Editing a minibinder against a STAS/SEC14 domain protein

The target was a STAS/SEC14 domain-containing protein from Gammaproteobacteria.

Target sequence: MEVTTQWQDNCLTVPVNTSNGSNSLYETLTEAHTVASSQSAKEGWATIFQINEETTISSIDHLSSLFDFETWAKNKGCVSLAIVMPEAMLDNYEAITPLLQLMHKRARVFFNLEDAQQWSIEMKQARRRELLH

Starting binder: MSRLARIIEAKAGEEAAEAYEEYAEVARKYAKLRKKGKTPETERTRKRLREKGRKFARIVRKVLEANN

Computed backbone of the complex, before any changes:
Amino acid sequence: MEVTTQWQDNCLTVPVNTSNGSNSLYETLTEAHTVASSQSAKEGWATIFQINEETTISSIDHLSSLFDFETWAKNKGCVSLAIVMPEAMLDNYEAITPLLQLMHKRARVFFNLEDAQQWSIEMKQARRRELLH
Amino acid sequence: MSRLARIIEAKAGEEAAEAYEEYAEVARKYAKLRKKGKTPETERTRKRLREKGRKFARIVRKVLEANN
């Protein structure tokens, strides 16, 4: 289980815990900014937000904070955003997916970390192929 | 209008923002009803949630396709 934000293989994995309120999300995103900023990342890195079962997204407004972070990340070369959602949000899938795509062209929702990781690899590889031209 | 709906309006227009607000109202109702278990009202609301979500998705998809 991921306890803190991790950078590995040009992928920023952010475990998000909102059960302690909005201050916890702010602290989490501040740490994520710090970790990503400390990397000499080349164009073509990815972000994964991992929302766990113990974290309640009490409103879609928490997604606004994630979008603000991703806007910054995109300007620093991030090419994809994966959000790993808890099972409780399955009934919202049809609305959340186009909302995320409207905010970030390559944003996508997953319900397990492994699928998000594989998709992120594919997005990084696609960007790398673009850069070789 | 919520902050998110204003962002949606700016990116995808008034029709998308209105569809989002309709979806969001049902989503708030469903979240409360789901805690009470499976009742006829909960199932009707789940169906409305799915319908409103699909409507919002159709409108946004048109905008995303037009930008290609």

All structures and outcomes here came from prediction, with no affinity measured.

The first variant changed binder Tyr23 to Leu. On helix 2, the tyrosine had hydrogen-bonded to target Asn92 and rested against Ala95. Computed binding held steady, and the starting design remained the running best. Leucine only grazed target Ile60 and Ala95, suggesting that the hydrogen bond was dispensable.

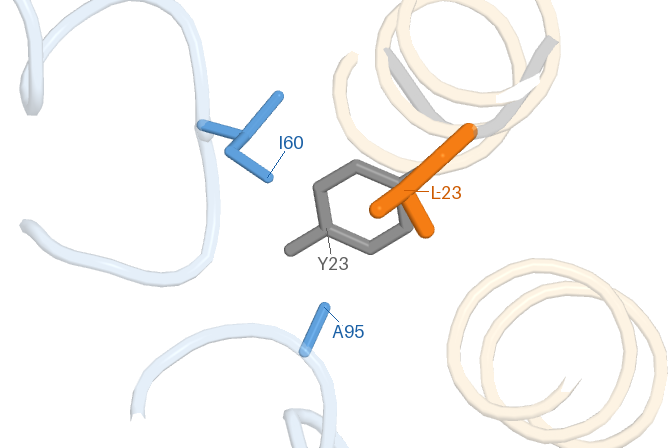
Tyr23 to Leu, with the old side chain gray, the new one orange, and target Ile60 and Ala95 blue. In every panel, a dashed line is a polar contact in that particular model; the text counts only contacts that most of the models share.

Next came Ala12 to Glu, on binder helix 1, where alanine touched target Leu102. Computed binding went down sharply. Glutamate still reached Leu102, but binder Lys11 lost target Met103 and binder Leu64 lost target Leu102. Pressing a charge against this greasy patch was probably costly.

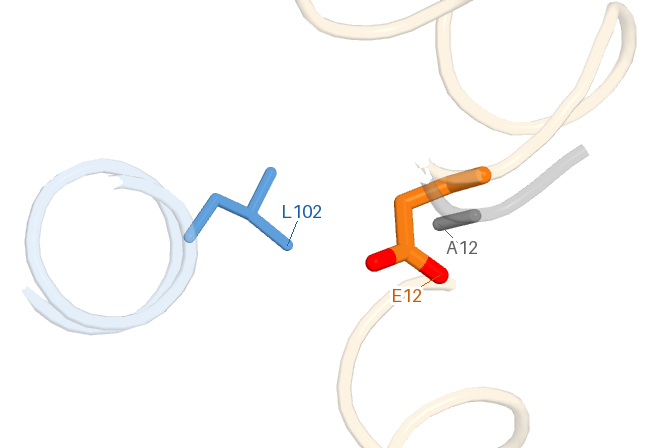
Ala12 to Glu beside target Leu102.

Another variant combined Leu4 to Asp on helix 1 with Phe56 to Tyr on helix 3. The leucine had touched target Phe67 and Leu99, and the phenylalanine target Ala95, Pro98 and Leu99. The calculation strongly disfavored the pair. The binder shifted, with Asp4 hydrogen-bonding to the target backbone but sitting near the like charge of target Asp61, while Tyr56 kept only Ala95. Either edit could have done the damage.

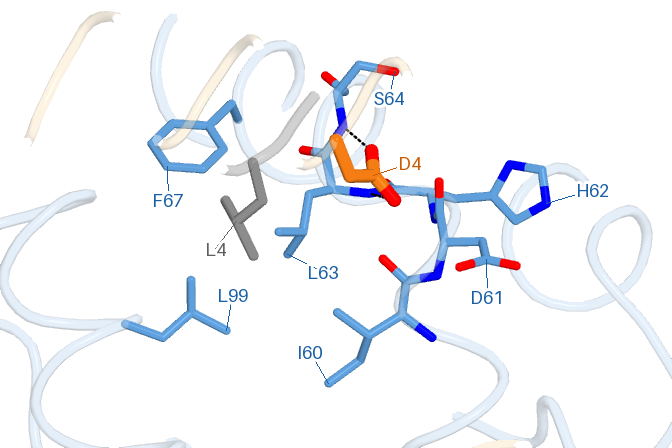
Leu4 to Asp among target residues including Asp61, Phe67 and Leu99.

Binder Tyr20, lying against target Ile60 from helix 2, was changed to Phe. Computed binding went up, making this the running best. The ring kept its contact, and binder Tyr23 now reached Ile60 too. Removing the hydroxyl likely suited these nonpolar surroundings.

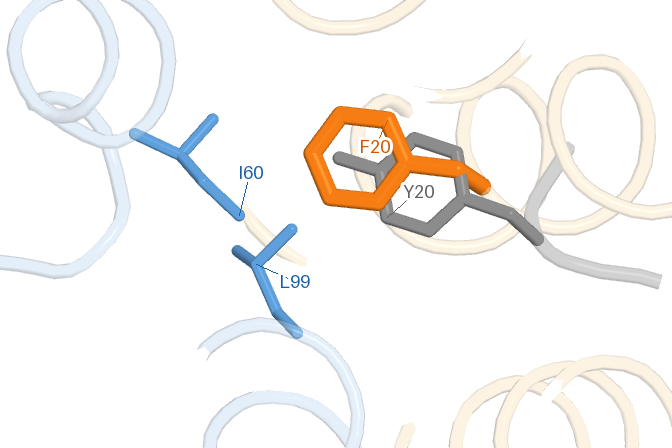
Tyr20 to Phe with target Ile60 and Leu99.

Lys11 to Leu on helix 1 was then paired with Arg34 to Gln on helix 2. The lysine had leaned on target Leu102 and Met103, and the arginine had hydrogen-bonded to the backbone of target Ala88. The calculation disfavored this variant. Leucine kept only Leu102, glutamine found no lasting partner, and binder Tyr23 and Tyr30 lost their hydrogen bonds to the target. Those losses may have mattered, though neither edit was isolated.

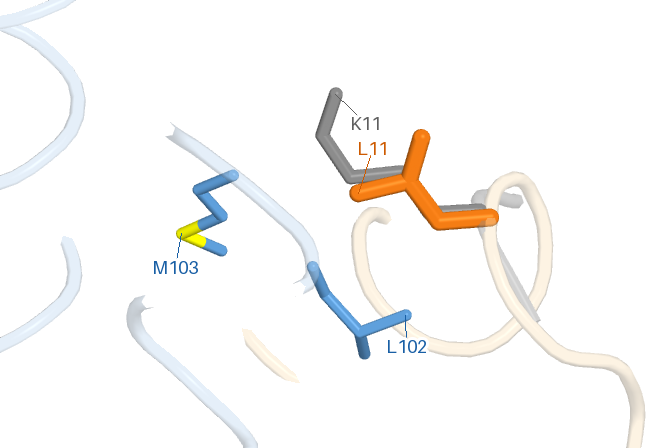
Lys11 to Leu near target Leu102 and Met103.

Arg50 to Asn replaced a helix 3 residue that touched target Asp91 and formed a salt bridge with Glu94. Computed binding went down. Asparagine merely brushed target Asp91 and Asn92, and binder Arg46 lost its own bridge to Asp91. In this pose, the short, neutral side chain seemed to loosen the hold on an acidic patch.

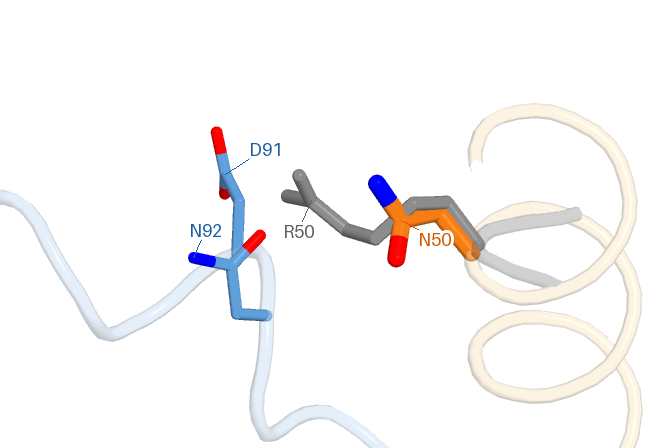
Arg50 to Asn with target Asp91 and Asn92.

Phe56 to Tyr was then tried alone, at the binder ring covering target Ala95, Pro98 and Leu99. Computed binding dropped steeply. Only the Ala95 contact survived, probably because the hydroxyl needed room and a polar partner that this patch could not offer. This edit could have sufficed to sink the earlier pair, leaving the effect of binder Asp4 unknown.

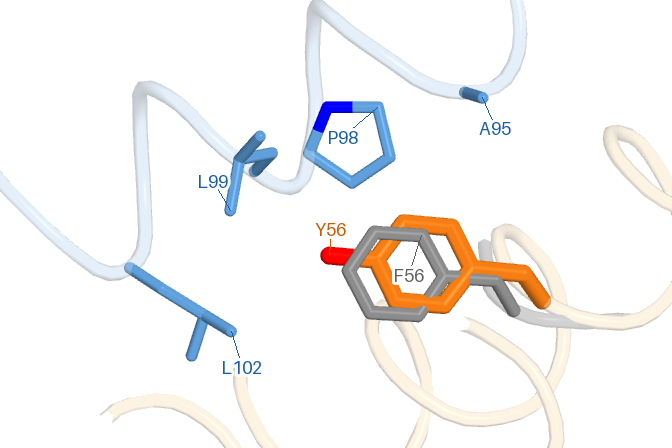
Phe56 to Tyr amid target Ala95, Pro98, Leu99 and Leu102.

Two helix 3 edits came together, Thr42 to Ser and Arg46 to Lys. The threonine had no consistent target contact, while the arginine formed a salt bridge with target Asp91. Favored by the calculation, the pair joined Phe20 in the running best. Serine stayed off the interface and lysine only skimmed target Asn92. Elsewhere, binder Phe20 gained target Leu99 and binder Leu49 gained target Tyr93, while other contacts disappeared. These exchanges did not clearly explain the gain or single out either edit.

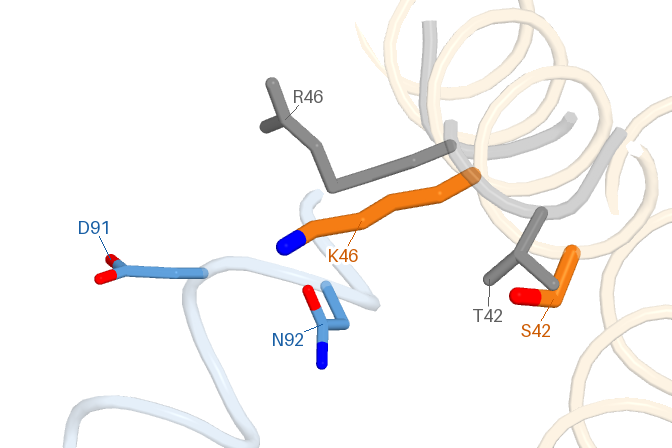
Arg46 to Lys and Thr42 to Ser, with target Asp91 and Asn92.

Leu4 to Ala shortened a helix 1 side chain that by now touched target Ile60, Leu99 and Met103. Computed binding rose, and the edit was carried into the running best. The binder settled into a shifted pose, with Ala4 against target Leu63 and Ser64. Binder Arg3 and Ile7 also reached Ser64, and Ile7 traded target Met103 for Phe67. The small, uncharged side chain may have let the helix seat more comfortably.

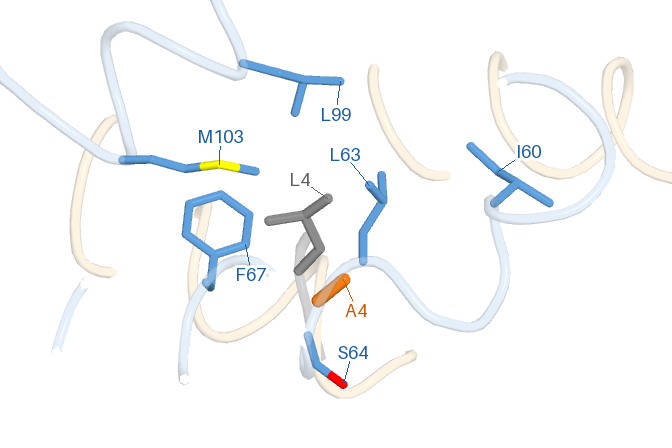
Leu4 to Ala with target residues including Ile60, Leu63, Ser64 and Leu99.

In the new pose, binder Arg34 formed salt bridges with target Glu53 and Glu54 and lay against Ile57. Changing Arg34 to Lys left computed binding about level, so arginine stayed. Lysine kept just the bridge to Glu53, suggesting that positive charge was the main requirement.

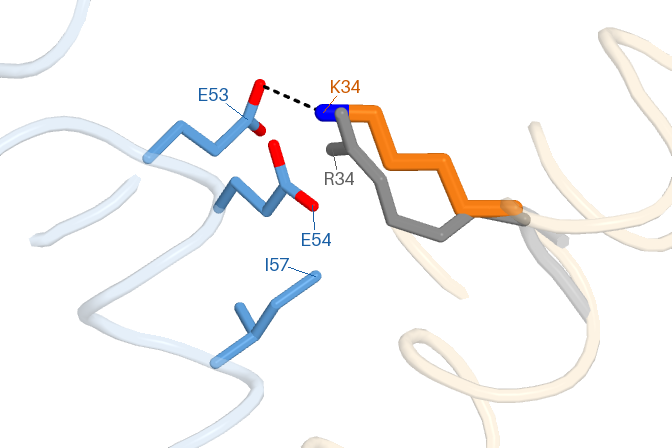
Arg34 to Lys near target Glu53, Glu54 and Ile57.

The edit Tyr23 to Lys replaced the helix 2 ring resting on target Ile60 and Ala95. It was heavily disfavored by the calculation. The binder could not be placed reliably, so its new contacts were unknown. Since leucine had been tolerated earlier, charge at a nonpolar site was a likelier problem than loss of the ring.

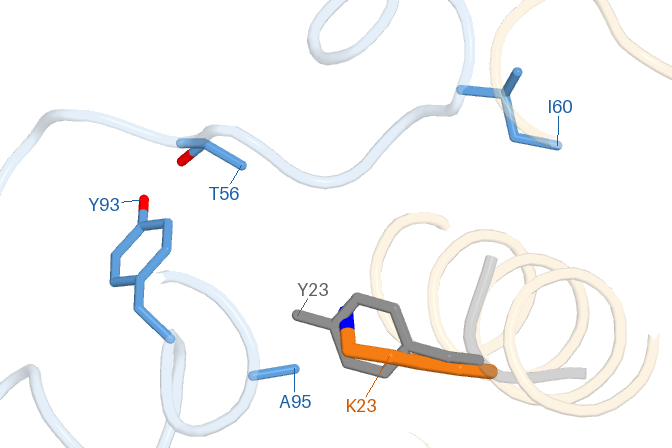
Tyr23 to Lys with target Thr56, Ile60, Tyr93 and Ala95.

Further along helix 2, Tyr30 to Phe took the hydroxyl off a ring that touched target Ile57. The calculation had no clear preference, and the running best kept tyrosine. Phenylalanine made the same contact, so the ring apparently did the work in this pose.

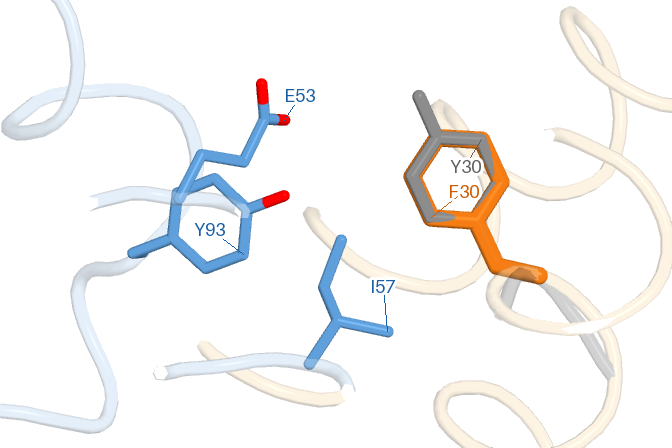
Tyr30 to Phe beside target Glu53, Ile57 and Tyr93.

Arg3 to Tyr altered the start of helix 1, where arginine hydrogen-bonded to target Ser64 and formed a salt bridge with Asp68. Computed binding fell a long way. Tyrosine still touched Ser64 but made neither bond, and binder Ala4, Ile7 and Ile8 each lost packing. The arginine probably anchored this end of the helix.

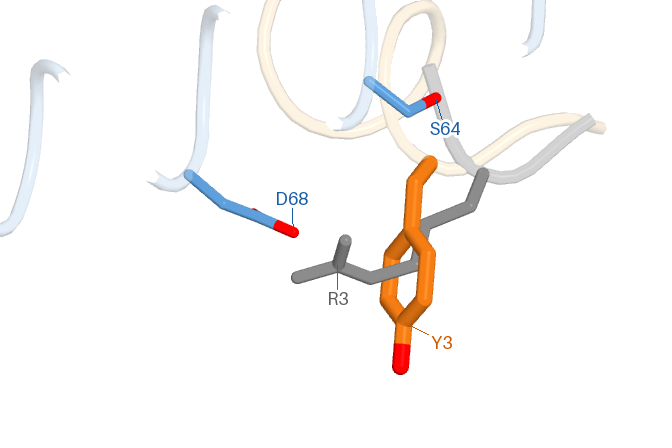
Arg3 to Tyr with target Ser64 and Asp68.

On helix 3, Val60 to Ala trimmed a side chain nestled against target Pro98 and Leu102. The calculation strongly disfavored it. Alanine scarcely reached either residue, and helix 1 lost contacts with target Ser64. Valine's bulk likely filled a space that helped steady the wider interface.

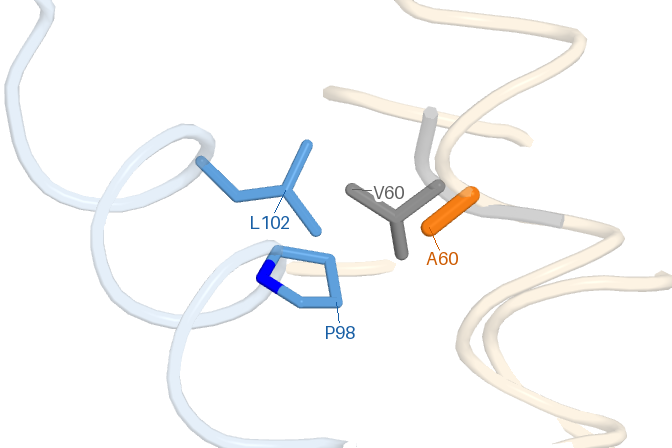
Val60 to Ala near target Pro98 and Leu102.

Gly53 to Thr added a side chain where binder helix 3 passed lightly over target Glu94 and Ala95. Computed binding went down by a wide margin. Threonine packed against both, but helix 2 lost contacts with target Glu53, Ile57 and Ile60. The added bulk may have acted as a wedge, gaining local contact while prying other parts away.

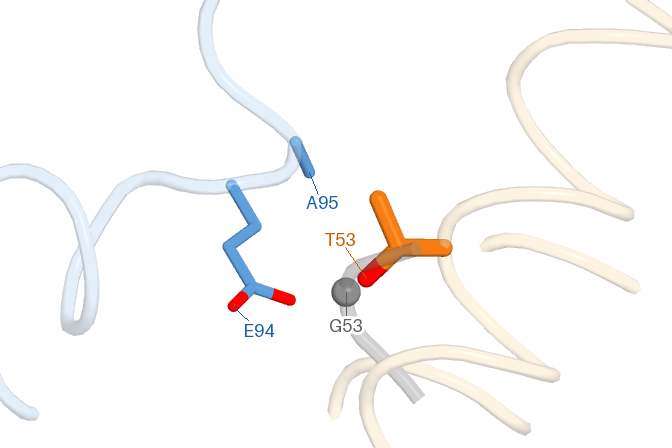
Gly53 to Thr beside target Glu94 and Ala95.

Binder Arg50, now touching target Asp91 and hydrogen-bonding to Asn92, was next changed to Ala. Computed binding was essentially unchanged, and the running best stood. Alanine retained only packing with Asn92. The contrast with the earlier asparagine might reflect the changed pose, in which arginine no longer bridged to target Glu94, or alanine's greater preference for helices.

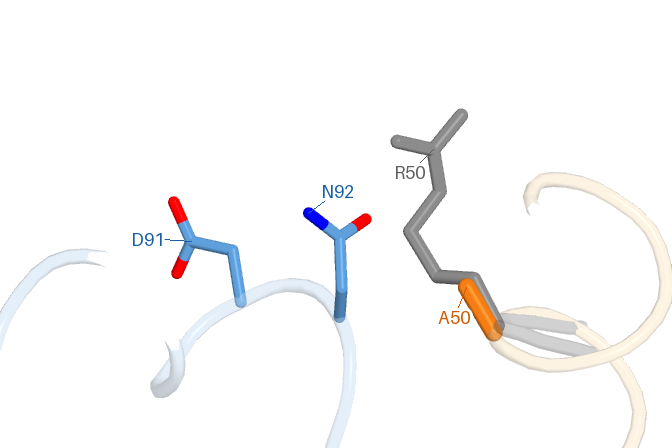
Arg50 to Ala with target Asp91 and Asn92.

Arg34 to Met put a long, neutral side chain in place of the helix 2 residue bridging to target Glu53 and Glu54. This variant was sharply disfavored by the calculation. Methionine made no stable contact, and binder Ala27 and Arg28 lost their packing against target Ile60 and Asp61, respectively. Alongside the tolerated lysine, this pointed to a need for positive charge.

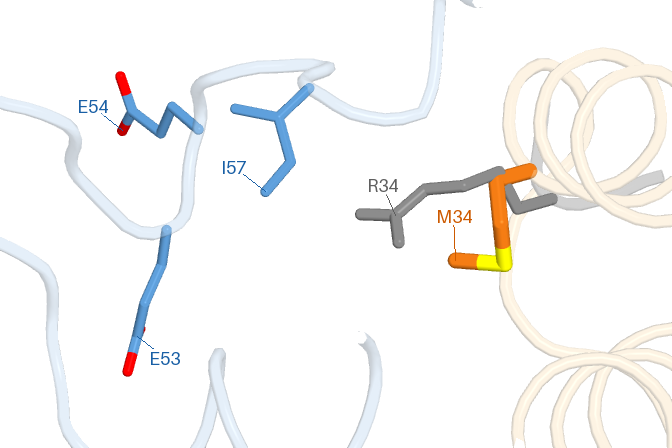
Arg34 to Met near target Glu53, Glu54 and Ile57.

Ala24 to Ile on helix 2 was combined with Phe56 to Gln on helix 3. The alanine had touched target Ile60, and the phenylalanine target Ala95, Pro98 and Leu99. Computed binding plunged, and no trustworthy pose emerged. A polar residue at binder position 56 was a plausible cause, given the tyrosine result, but crowding by isoleucine could not be excluded.

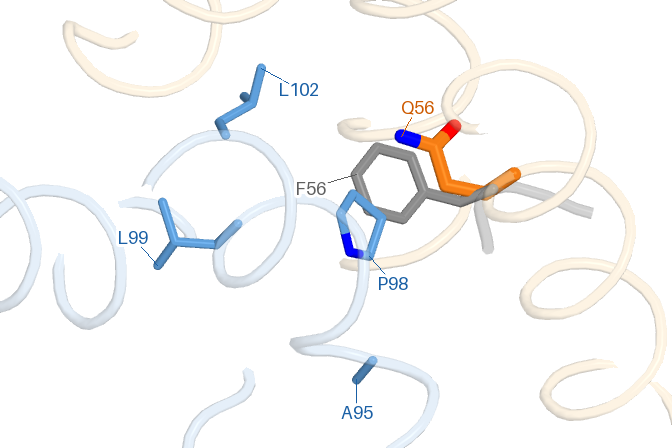
Phe56 to Gln with target Ala95, Pro98, Leu99 and Leu102.

Arg3 to Lys came together with Arg50 to Asn. The first arginine had engaged target Ser64 and Asp68, and the second target Asp91 and Asn92. Computed binding went down. Lysine kept the salt bridge but lost the hydrogen bond to Ser64, while asparagine only grazed target Asn92 and Tyr93. Asparagine had been disfavored before, but either edit could have contributed here.

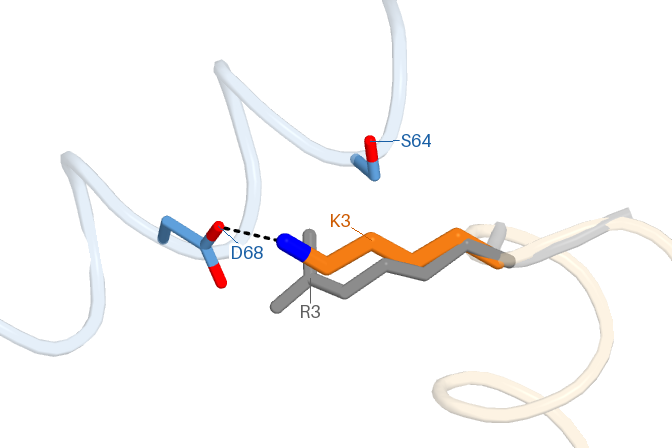
Arg3 to Lys beside target Ser64 and Asp68.

The overall best carried Leu4 to Ala, Tyr20 to Phe, Thr42 to Ser and Arg46 to Lys, and the calculation favored it greatly over the start.

Final binder: MSRAARIIEAKAGEEAAEAFEEYAEVARKYAKLRKKGKTPESERTKKRLREKGRKFARIVRKVLEANN

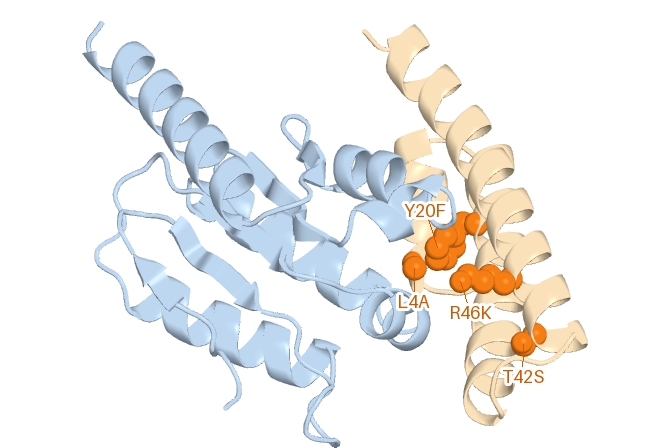
The final complex, with the target pale blue, the binder pale orange and side chains that differ from the start as orange spheres.

Against this target, the predictions favored a closely fitted nonpolar center. Binder Phe56 and Val60 covered the patch formed by target Ala95, Pro98, Leu99 and Leu102, while binder Phe20 met target Ile60, Leu63 and Leu99. Binder position 23 accepted tyrosine or leucine, and position 30 tyrosine or phenylalanine. Small residues were preferred elsewhere on the binder, with alanine over leucine at position 4 and glycine over threonine at 53.

Around that center, the predictions favored positive charges facing the target's acids: arginine at binder position 3 for target Asp68 and nearby Ser64, and arginine or lysine at position 34 for target Glu53. Binder Arg50 could give way to alanine in the final pose, though variants with asparagine there lost ground. The binder changes the predictions most clearly warned against were a charge at position 12 or 23, a polar group at 56, less bulk at 60, more bulk at 53, and loss of the positive charge at 3 or 34.